# Fitting a nanobody to a strand and an acidic patch

This site asks a binder to handle two kinds of chemistry side by side. A stretch of strand presents greasy side chains together with backbone groups that need hydrogen-bond partners if they are buried. Beside it lie carboxylates, which are costly to strip of water without compensation.

The target is a DUF1269 domain-containing protein from Euryarchaeota, possibly just one domain of it, and the binder is a nanobody. All structures and binding outcomes here are computed, not measured.

Target sequence: MTNHEKIMGPVDYLMIRFPGNKFTGKIAPELIDLEKKGIIRIIDLVMILKDANGKLGIVEAKNLEGEAGAAYRELAKRTDEWFSEGDIEALATSLANNTSAALLLFENVWAIKFKAALLEADAELIDMGRIPPETIAKAEKHLKVKGGA

Starting nanobody: DVQLVESGGGSVQAGGSLRLSCAASGKTNFVNGMGWFRQAPGKEREGVAAGLFFLGRTYYADSVKGRFTVSLDNAENTVYLQMNSLKPEDTALYYCAALRPRGTEFLLPEEYDYWGQGTQVTVSS

The predicted pose of the binder on its target:
């Protein structure tokens, strides 16, 4: 397995909207912490701004000054420009003026060992998905009732 | 496509000043920055100065720091180059260029997708 085929964790993307240009001050350290802990691996990160007149701009996180910029420069050594100009333009069309957004592409590194264990056991993942928060909240209420809380 | 129009070139004696301007038109979405490059006869094109519209940051080649100033007008998609204390070695064809959408090396020509035709700057001794 280790020399024959590299196991890759699931890849996800996020689009995160911010008021103004406030996406760099507190979020970057949390992303770095997740990567340092081996929970995720950042594949691509791009930031989009739309000004008061609707003019679009791209800000690469690695060009930010200060502690946040330094942290992203280290991580960006492994990133590619995975998101195309077309991808960015399509997503930016939904932005209101005077807003910004971040597009994040990442690998779920936490799942790699689990996937390896499944392969070693000759097991097959049949289905996966996301459960809406309201569905989880409803299920939690039912569990409390059954447990005789 | 983005079209770039330079102006302001000319001849000047050493120690003089010139101001170049360059306006971008066309599909200017994602033109996040613009740069000035120059090419002297027998030399490779080199980065001179560049600026970013949204971050407002500027970058300079060591050879022009303190003498040249780049400035930007975001509303007009225009970049300016104020050249002071000009030297004969500043003689070159000066090009305006528009940064590729995700460009991060602002004085490297390969980071720029669109180029003007150039304006000649000649500095006599």
């Amino acid at each position: 397995m280790t020399n024959h085929e590299k196991i890759m964790g699931p890849v996800d993307y996020l689009m995160i909207r911010f008021p103004g240009n406030k996406f760099t001050g507190k979020i970057a350290p949390e992303l770095i912490d997740l990567e340092k802990k081996g929970i995720i691996r950042i594949i691509d990160l791009v930031m989009i701004l739309k000004d008061a007149n609707g003019k679009l701009g791209i800000v690469e996180a690695k060009n930010l000054e200060g502690e946040a910029g330094a942290a992203y420069r280290e991580l960006a050594k492994r990133t590619d420009e995975w998101f195309s100009e077309g991808d960015i333009e399509a997503l930016a069309t939904s932005l209101a003026n005077n807003t910004s957004a971040a597009l994040l592409l990442f690998e779920n590194v936490w799942a790699i060992k689990f996937k390896a264990a499944l392969l070693e056991a000759d097991a097959e993942l049949i289905d996966m998905g996301r459960i809406p928060p309201e569905t989880i909240a409803k299920a939690e209420k039912h569990l409390k009732v059954k447990g005789g809380a | 496509d983005v079209q770039l129009v330079e102006s302001g070139g000319g001849s000047v004696q050493a120690g003089g000043s010139l101001r170049l301007s360059c306006a971008a038109s066309g599909k200017t979405n994602f033109v996040n920055g613009m740069g000035w490059f120059r090419q002297a006869p027998g030399k490779e094109r080199e980065g001179v100065a560049a600026g970013l519209f949204f971050l407002g940051r500027t970058y300079y080649a060591d050879s022009v720091k303190g003498r040249f100033t780049v400035s930007l007008d975001n509303a007009e998609n225009t970049v300016y180059l104020q050249m002071n204390s000009l030297k004969p070695e500043d003689t070159a064809l000066y090009y305006c260029a528009a940064l590729r959408p995700r460009g991060t090396e602002f004085l490297l020509p390969e980071e720029y997708d669109y180029w003007g035709q150039g304006t000649q700057v000649t500095v006599s001794s």

Residues are numbered sequentially along each chain, not by an antibody scheme. At the start, the binder's CDR1 lies along target strand residues L56 to I58, CDR2 reaches from target K55 to E65, and CDR3 faces target D44, E60 and E81. Every swap is in the binder, and each trial is compared with the current lead, the best design so far.

## The target's 60s loop and nearby acids

Trial 1 combines R57T in CDR2 with F106Y in CDR3, and the pair is predicted to be advantageous. Threonine gives up the arginine's hydrogen bond to the backbone of target N63 and its contact with E65. Tyrosine adds a hydroxyl where phenylalanine could only rest against N63, and now hydrogen-bonds to it, as does binder Y59. Polar partners seem to suit this loop, though neither swap is tested alone. Both enter the current lead.

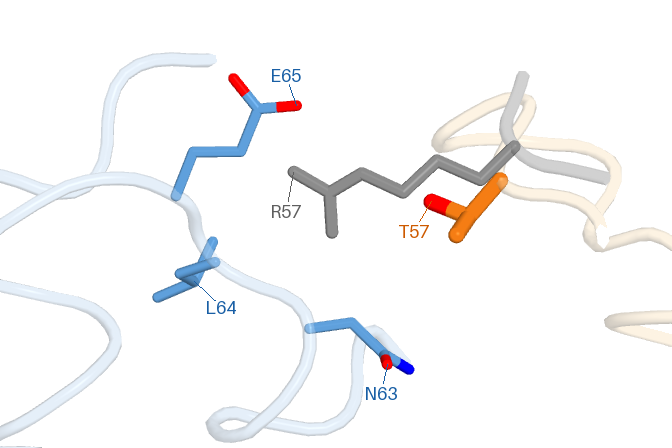
R57T near target N63, L64 and E65, with the old side chain gray, the new one orange and target residues blue. These views use one predicted model apiece and draw its polar contacts as dashes; the description keeps to bonds found in a majority of the models.

Trial 2 makes a single CDR3 swap, T104K, and the result is expected to be a stronger binder. Lysine keeps the threonine's contact with target E60 and its backbone hydrogen bond to K62, and adds salt bridges to E60 and E81. Its length and positive charge probably let it engage acids that threonine could not. The swap is kept.

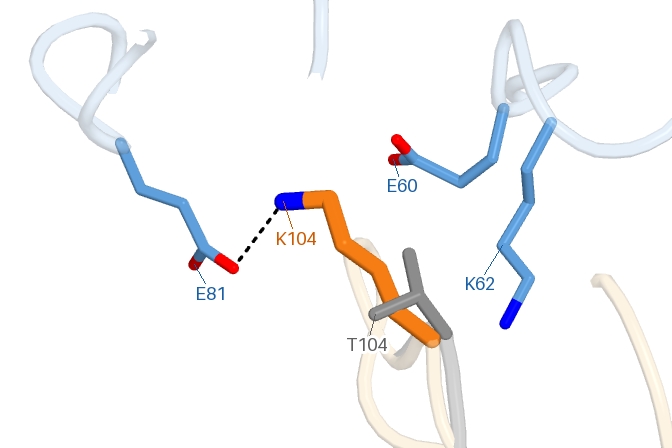
T104K with target E60, K62 and E81.

## The strand and its flanks

In trial 3, F30Y, F54N, R100H and Y106R together are predicted to be severely damaging. No reliable bound arrangement emerges, so only the old contacts can guide us. Binder F30 lay between the target's strand and helix residues I88 and E89, F54 covered L49 and the strand, R100 paired with E81, and Y106 bonded to N63. With all of these altered, blame cannot be assigned.

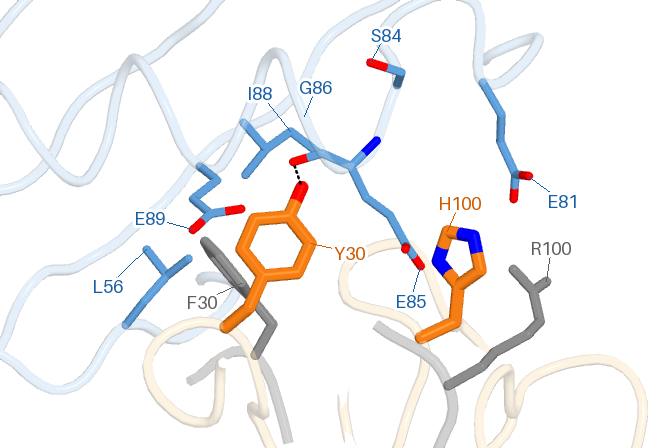
F30Y and R100H with target L56, E81, E85, I88 and E89.

Trial 4, F30P with Y106M, is expected to give a much weaker binder, and again the complex cannot be modelled with confidence. The backbone of binder F30 hydrogen-bonds to that of target L56. Proline has no amide hydrogen and restricts the chain, so it may spoil that pairing as well as removing the aromatic ring. Methionine also lacks the hydroxyl for target N63.

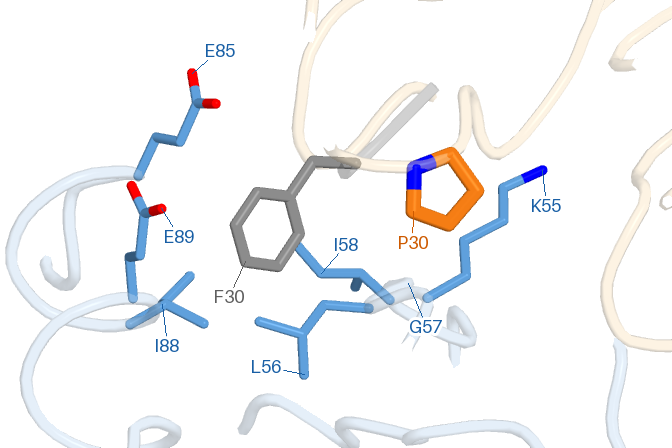
F30P, laid onto the earlier design's pose, with target L56, G57, I58 and I88.

Trial 5 introduces F54Y and T57N in CDR2, a combination predicted to be advantageous. The tyrosine stays on target L49 and G57 but trades D51, K55 and L56 for V59. Where threonine made no lasting contact, asparagine hydrogen-bonds to the backbone of target N63, as the original arginine did. Binder L55 also reaches target L64. A better-seated CDR2 is a plausible explanation, and both swaps join the current lead.

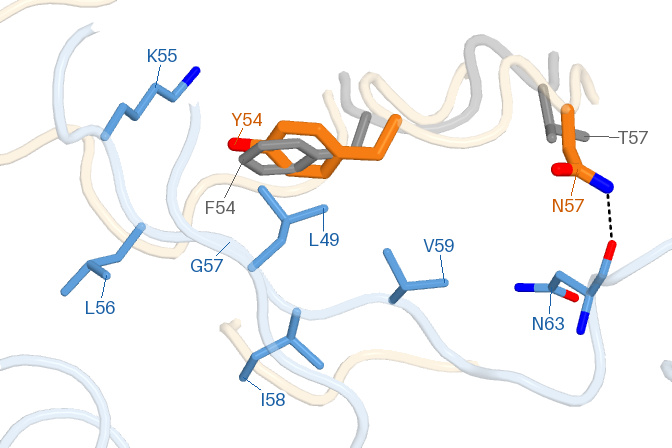
F54Y and T57N with target L49, G57, V59 and N63.

## CDR3 and its surroundings

Y54W, R100K, R102K and Y106N make up trial 6, which is predicted to be highly damaging. No dependable model of the complex results. In the current lead, binder R102 forms salt bridges with target D44 and E60, lies against V46 and I58, and hydrogen-bonds to the backbone of F83. Lysine keeps the charge but lacks the flat guanidinium group that can serve several partners at once. That may matter, although the other swaps could also be responsible.

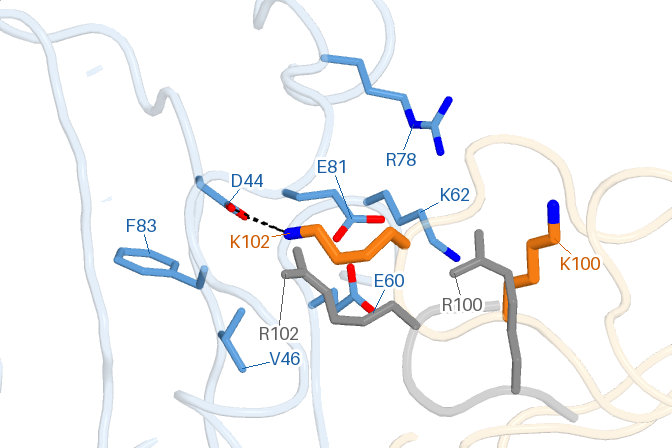
R102K and R100K with target D44, V46, E60, E81 and F83.

Trial 7 tests P101R alone and is expected to yield a far weaker binder. Proline sits against target E85, whereas arginine only grazes it, despite the complementary charge. Some contacts appear elsewhere, but binder R100 loses its salt bridge to target E81. The proline ring probably holds CDR3 in a shape that aims its charged neighbors.

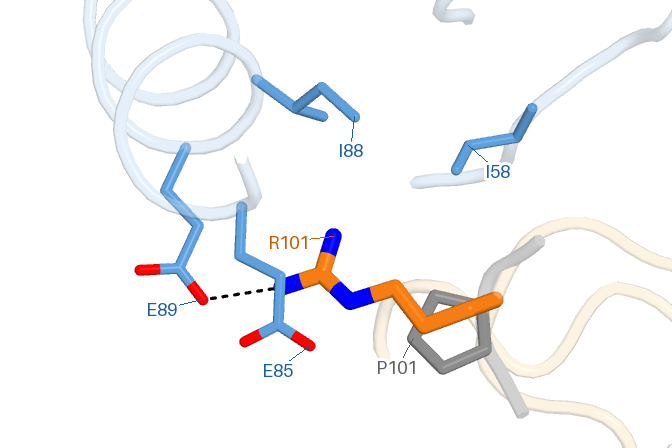
P101R with target I58, E85, I88 and E89.

For trial 8, the swaps F30L, N32Y, L52F and R102K are predicted to be severely damaging. The variant has no trustworthy placement on the target. It alters binder F30 and N32, which hold the strand, L52, which touches target N63, and R102 among the acids. Lysine at 102 recurs, but again in company, so its own cost is unknown.

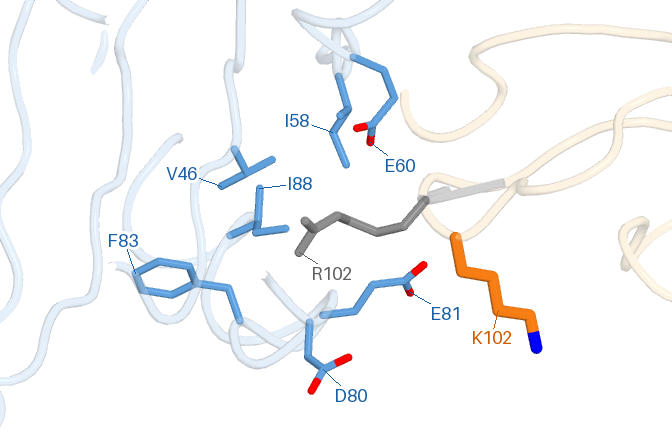
R102K, laid onto the earlier design's pose, with target V46, E60, E81 and F83.

With E111D and D113A, trial 9 is expected to produce a weaker binder. Neither CDR3 position touches the target consistently before or after, so the contacts do not explain the decline.

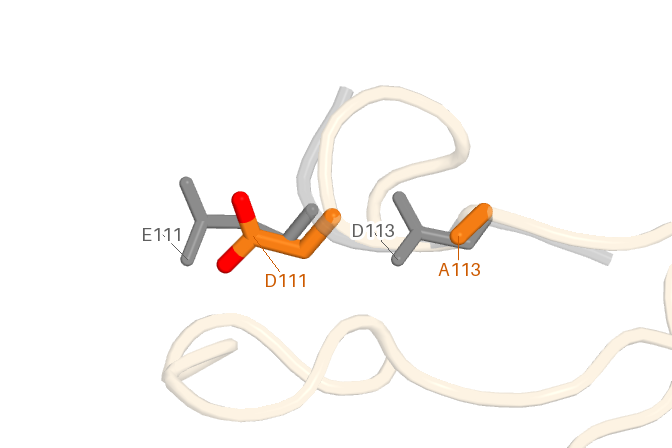
E111D and D113A, with no target residue close enough to be drawn.

## Backbone bonds and side-chain packing

The lone swap of trial 10, N32L in CDR1, is predicted to be very damaging. Asparagine touches target G57 and I58 and hydrogen-bonds to the I58 backbone. Leucine is similar in size but can only lean on I58. Binder N29 and F30 also lose their hydrogen bonds to the backbone of target L56. The amide at 32 therefore seems to hold CDR1 in register along the strand, something a greasy side chain cannot do.

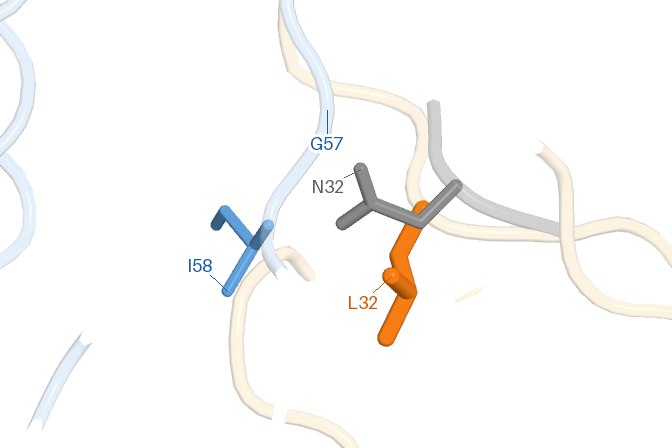
N32L with target G57 and I58.

Trial 11 pairs F30L with Y54F and is expected to make a weaker binder. Leucine still touches target L56, I58 and E89, but loses G57, E85, I88 and the backbone bond to L56, suggesting it is too small to span strand and helix. Phenylalanine at 54 resumes its earlier contacts, and binder L55 leaves target L64. Either swap may contribute.

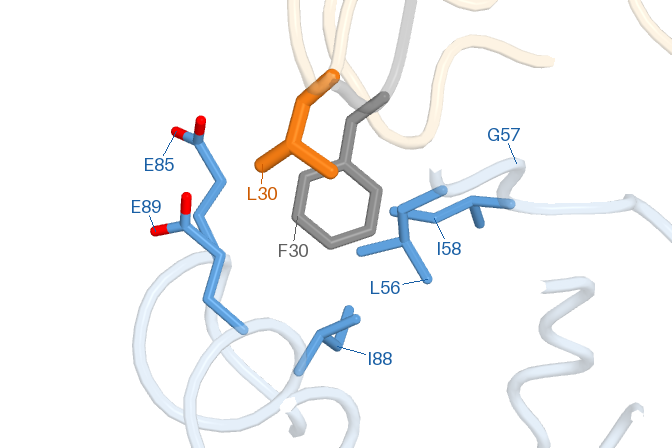
F30L with target L56, G57, I58, E85, I88 and E89.

Trial 12, R102L plus Y106N, is predicted to be severely damaging. No credible bound structure is obtained. Leucine might suit target V46 and I58, but offers nothing to D44, E60 or the F83 backbone. Unpartnered acids are a likely cause, although the loss of the tyrosine that bonded to target N63 is not separated from it.

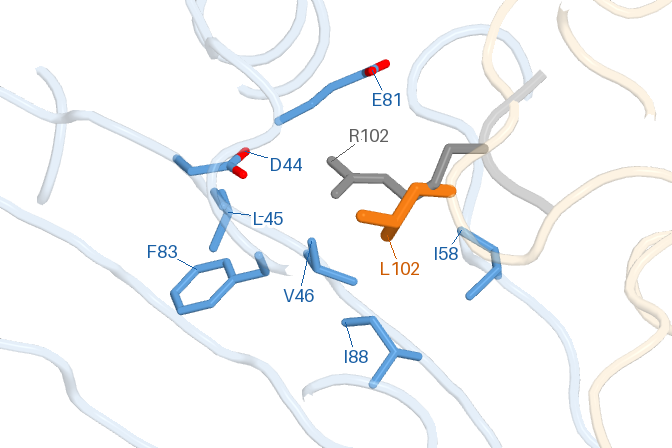
R102L with target D44, V46, I58 and F83.

## The rim and core of the interface

Trial 13 brings together K27Y, Y106V, L108K and D113A, and is expected to give a stronger binder. Binder K27 had no persistent contact in the current lead, while tyrosine hydrogen-bonds to target E89. Valine at 106 gives up the bond to target N63, but the backbone of binder K104 makes one instead, so Y106 appears dispensable here. Positions 108 and 113 stay clear of the target, though their added net positive charge may suit an acidic site. No swap can be singled out, and all four are carried forward.

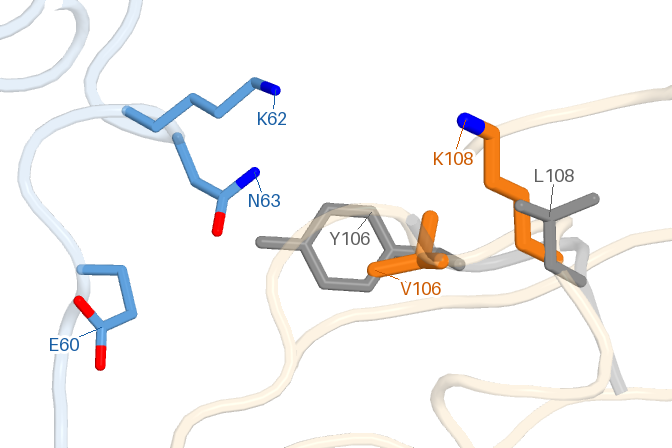
Y106V and L108K with target E60, K62 and N63.

In trial 14, F30Y with R100S is predicted to be damaging. Tyrosine keeps the backbone bond to target L56 and much of the phenylalanine's packing, but no longer touches E85 or E89. Serine, short and neutral, loses the salt bridge to target E81. Both losses could count.

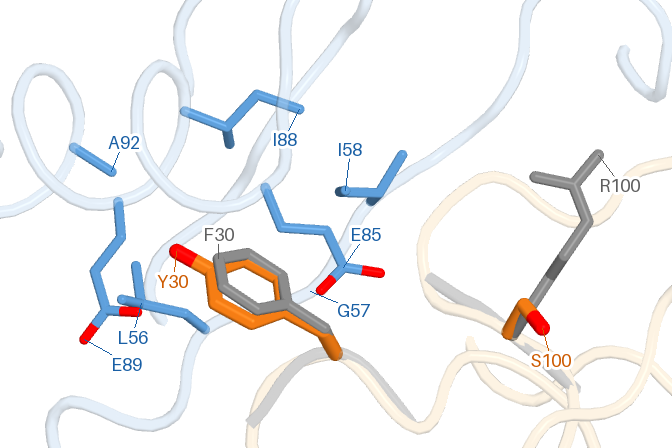
F30Y and R100S with target L56, I58, E85, I88 and E89.

Trial 15 couples F30Y with Y54L, and a much weaker binder is expected. Leucine at 54 still touches target L49 and G57, yet the tyrosine at 30 now loses G57, E85, I88 and the L56 backbone bond. Binder N29 lets go of target L56, and Y27 of E89. Since Y30 held the strand in trial 14, the ring at 54 may help keep CDR1 seated.

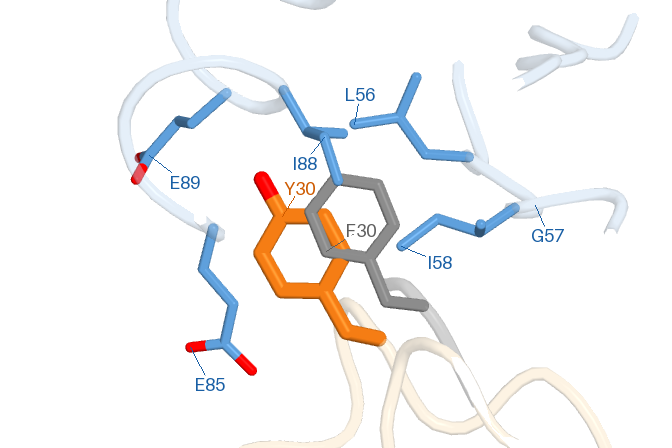
F30Y with target L56, G57, I58, E85, I88 and E89.

Trial 16 makes Y54K, L55E, R100N and E105S, which are predicted to be highly damaging. The binder's position is left unresolved. Charges replace side chains that covered target L49, V59 and L64, which would plausibly be unfavorable, and the partners in salt bridges to target E81 and K62 are removed.

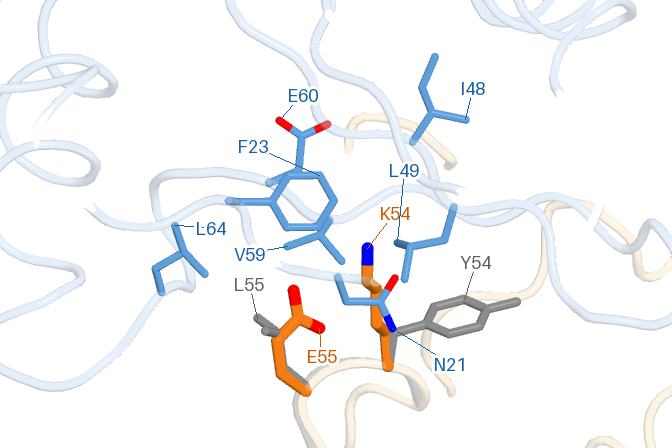
Y54K and L55E, laid onto the earlier design's pose, with target L49, V59 and L64.

## What the target asks of a binder

The best design comes from trial 13 and carries K27Y, F54Y, R57N, T104K, F106V, L108K and D113A relative to the start. It is expected to be a far stronger binder than the starting nanobody, and its interface is modelled with confidence.

Final nanobody: DVQLVESGGGSVQAGGSLRLSCAASGYTNFVNGMGWFRQAPGKEREGVAAGLFYLGNTYYADSVKGRFTVSLDNAENTVYLQMNSLKPEDTALYYCAALRPRGKEVLKPEEYAYWGQGTQVTVSS

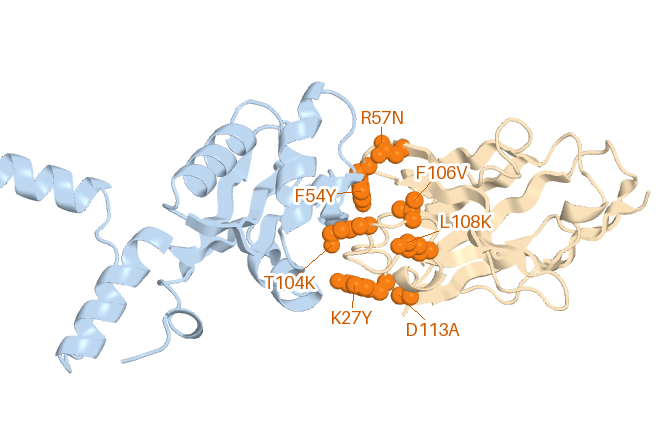
The final complex, with the target pale blue, the binder pale orange and side chains that differ from the start as orange spheres.

Along the target's strand, the predictions favor backbone hydrogen bonds to L56 and I58 from binder N29, F30 and N32, with the F30 ring reaching across to the helix. They favor tyrosine at binder 54 and leucine at 55 over the nonpolar flank, and polar partners at 27 and 57 for target E89 and the N63 backbone. For target D44, E60 and E81, they favor long positive side chains at binder 100, 102 and 104, with proline at 101.

Single swaps give the clearest guidance: choose lysine over threonine at 104, and avoid leucine at 32 and arginine at 101. Combined swaps argue more tentatively against replacing F30, R100 or R102, or placing charges at 54 and 55.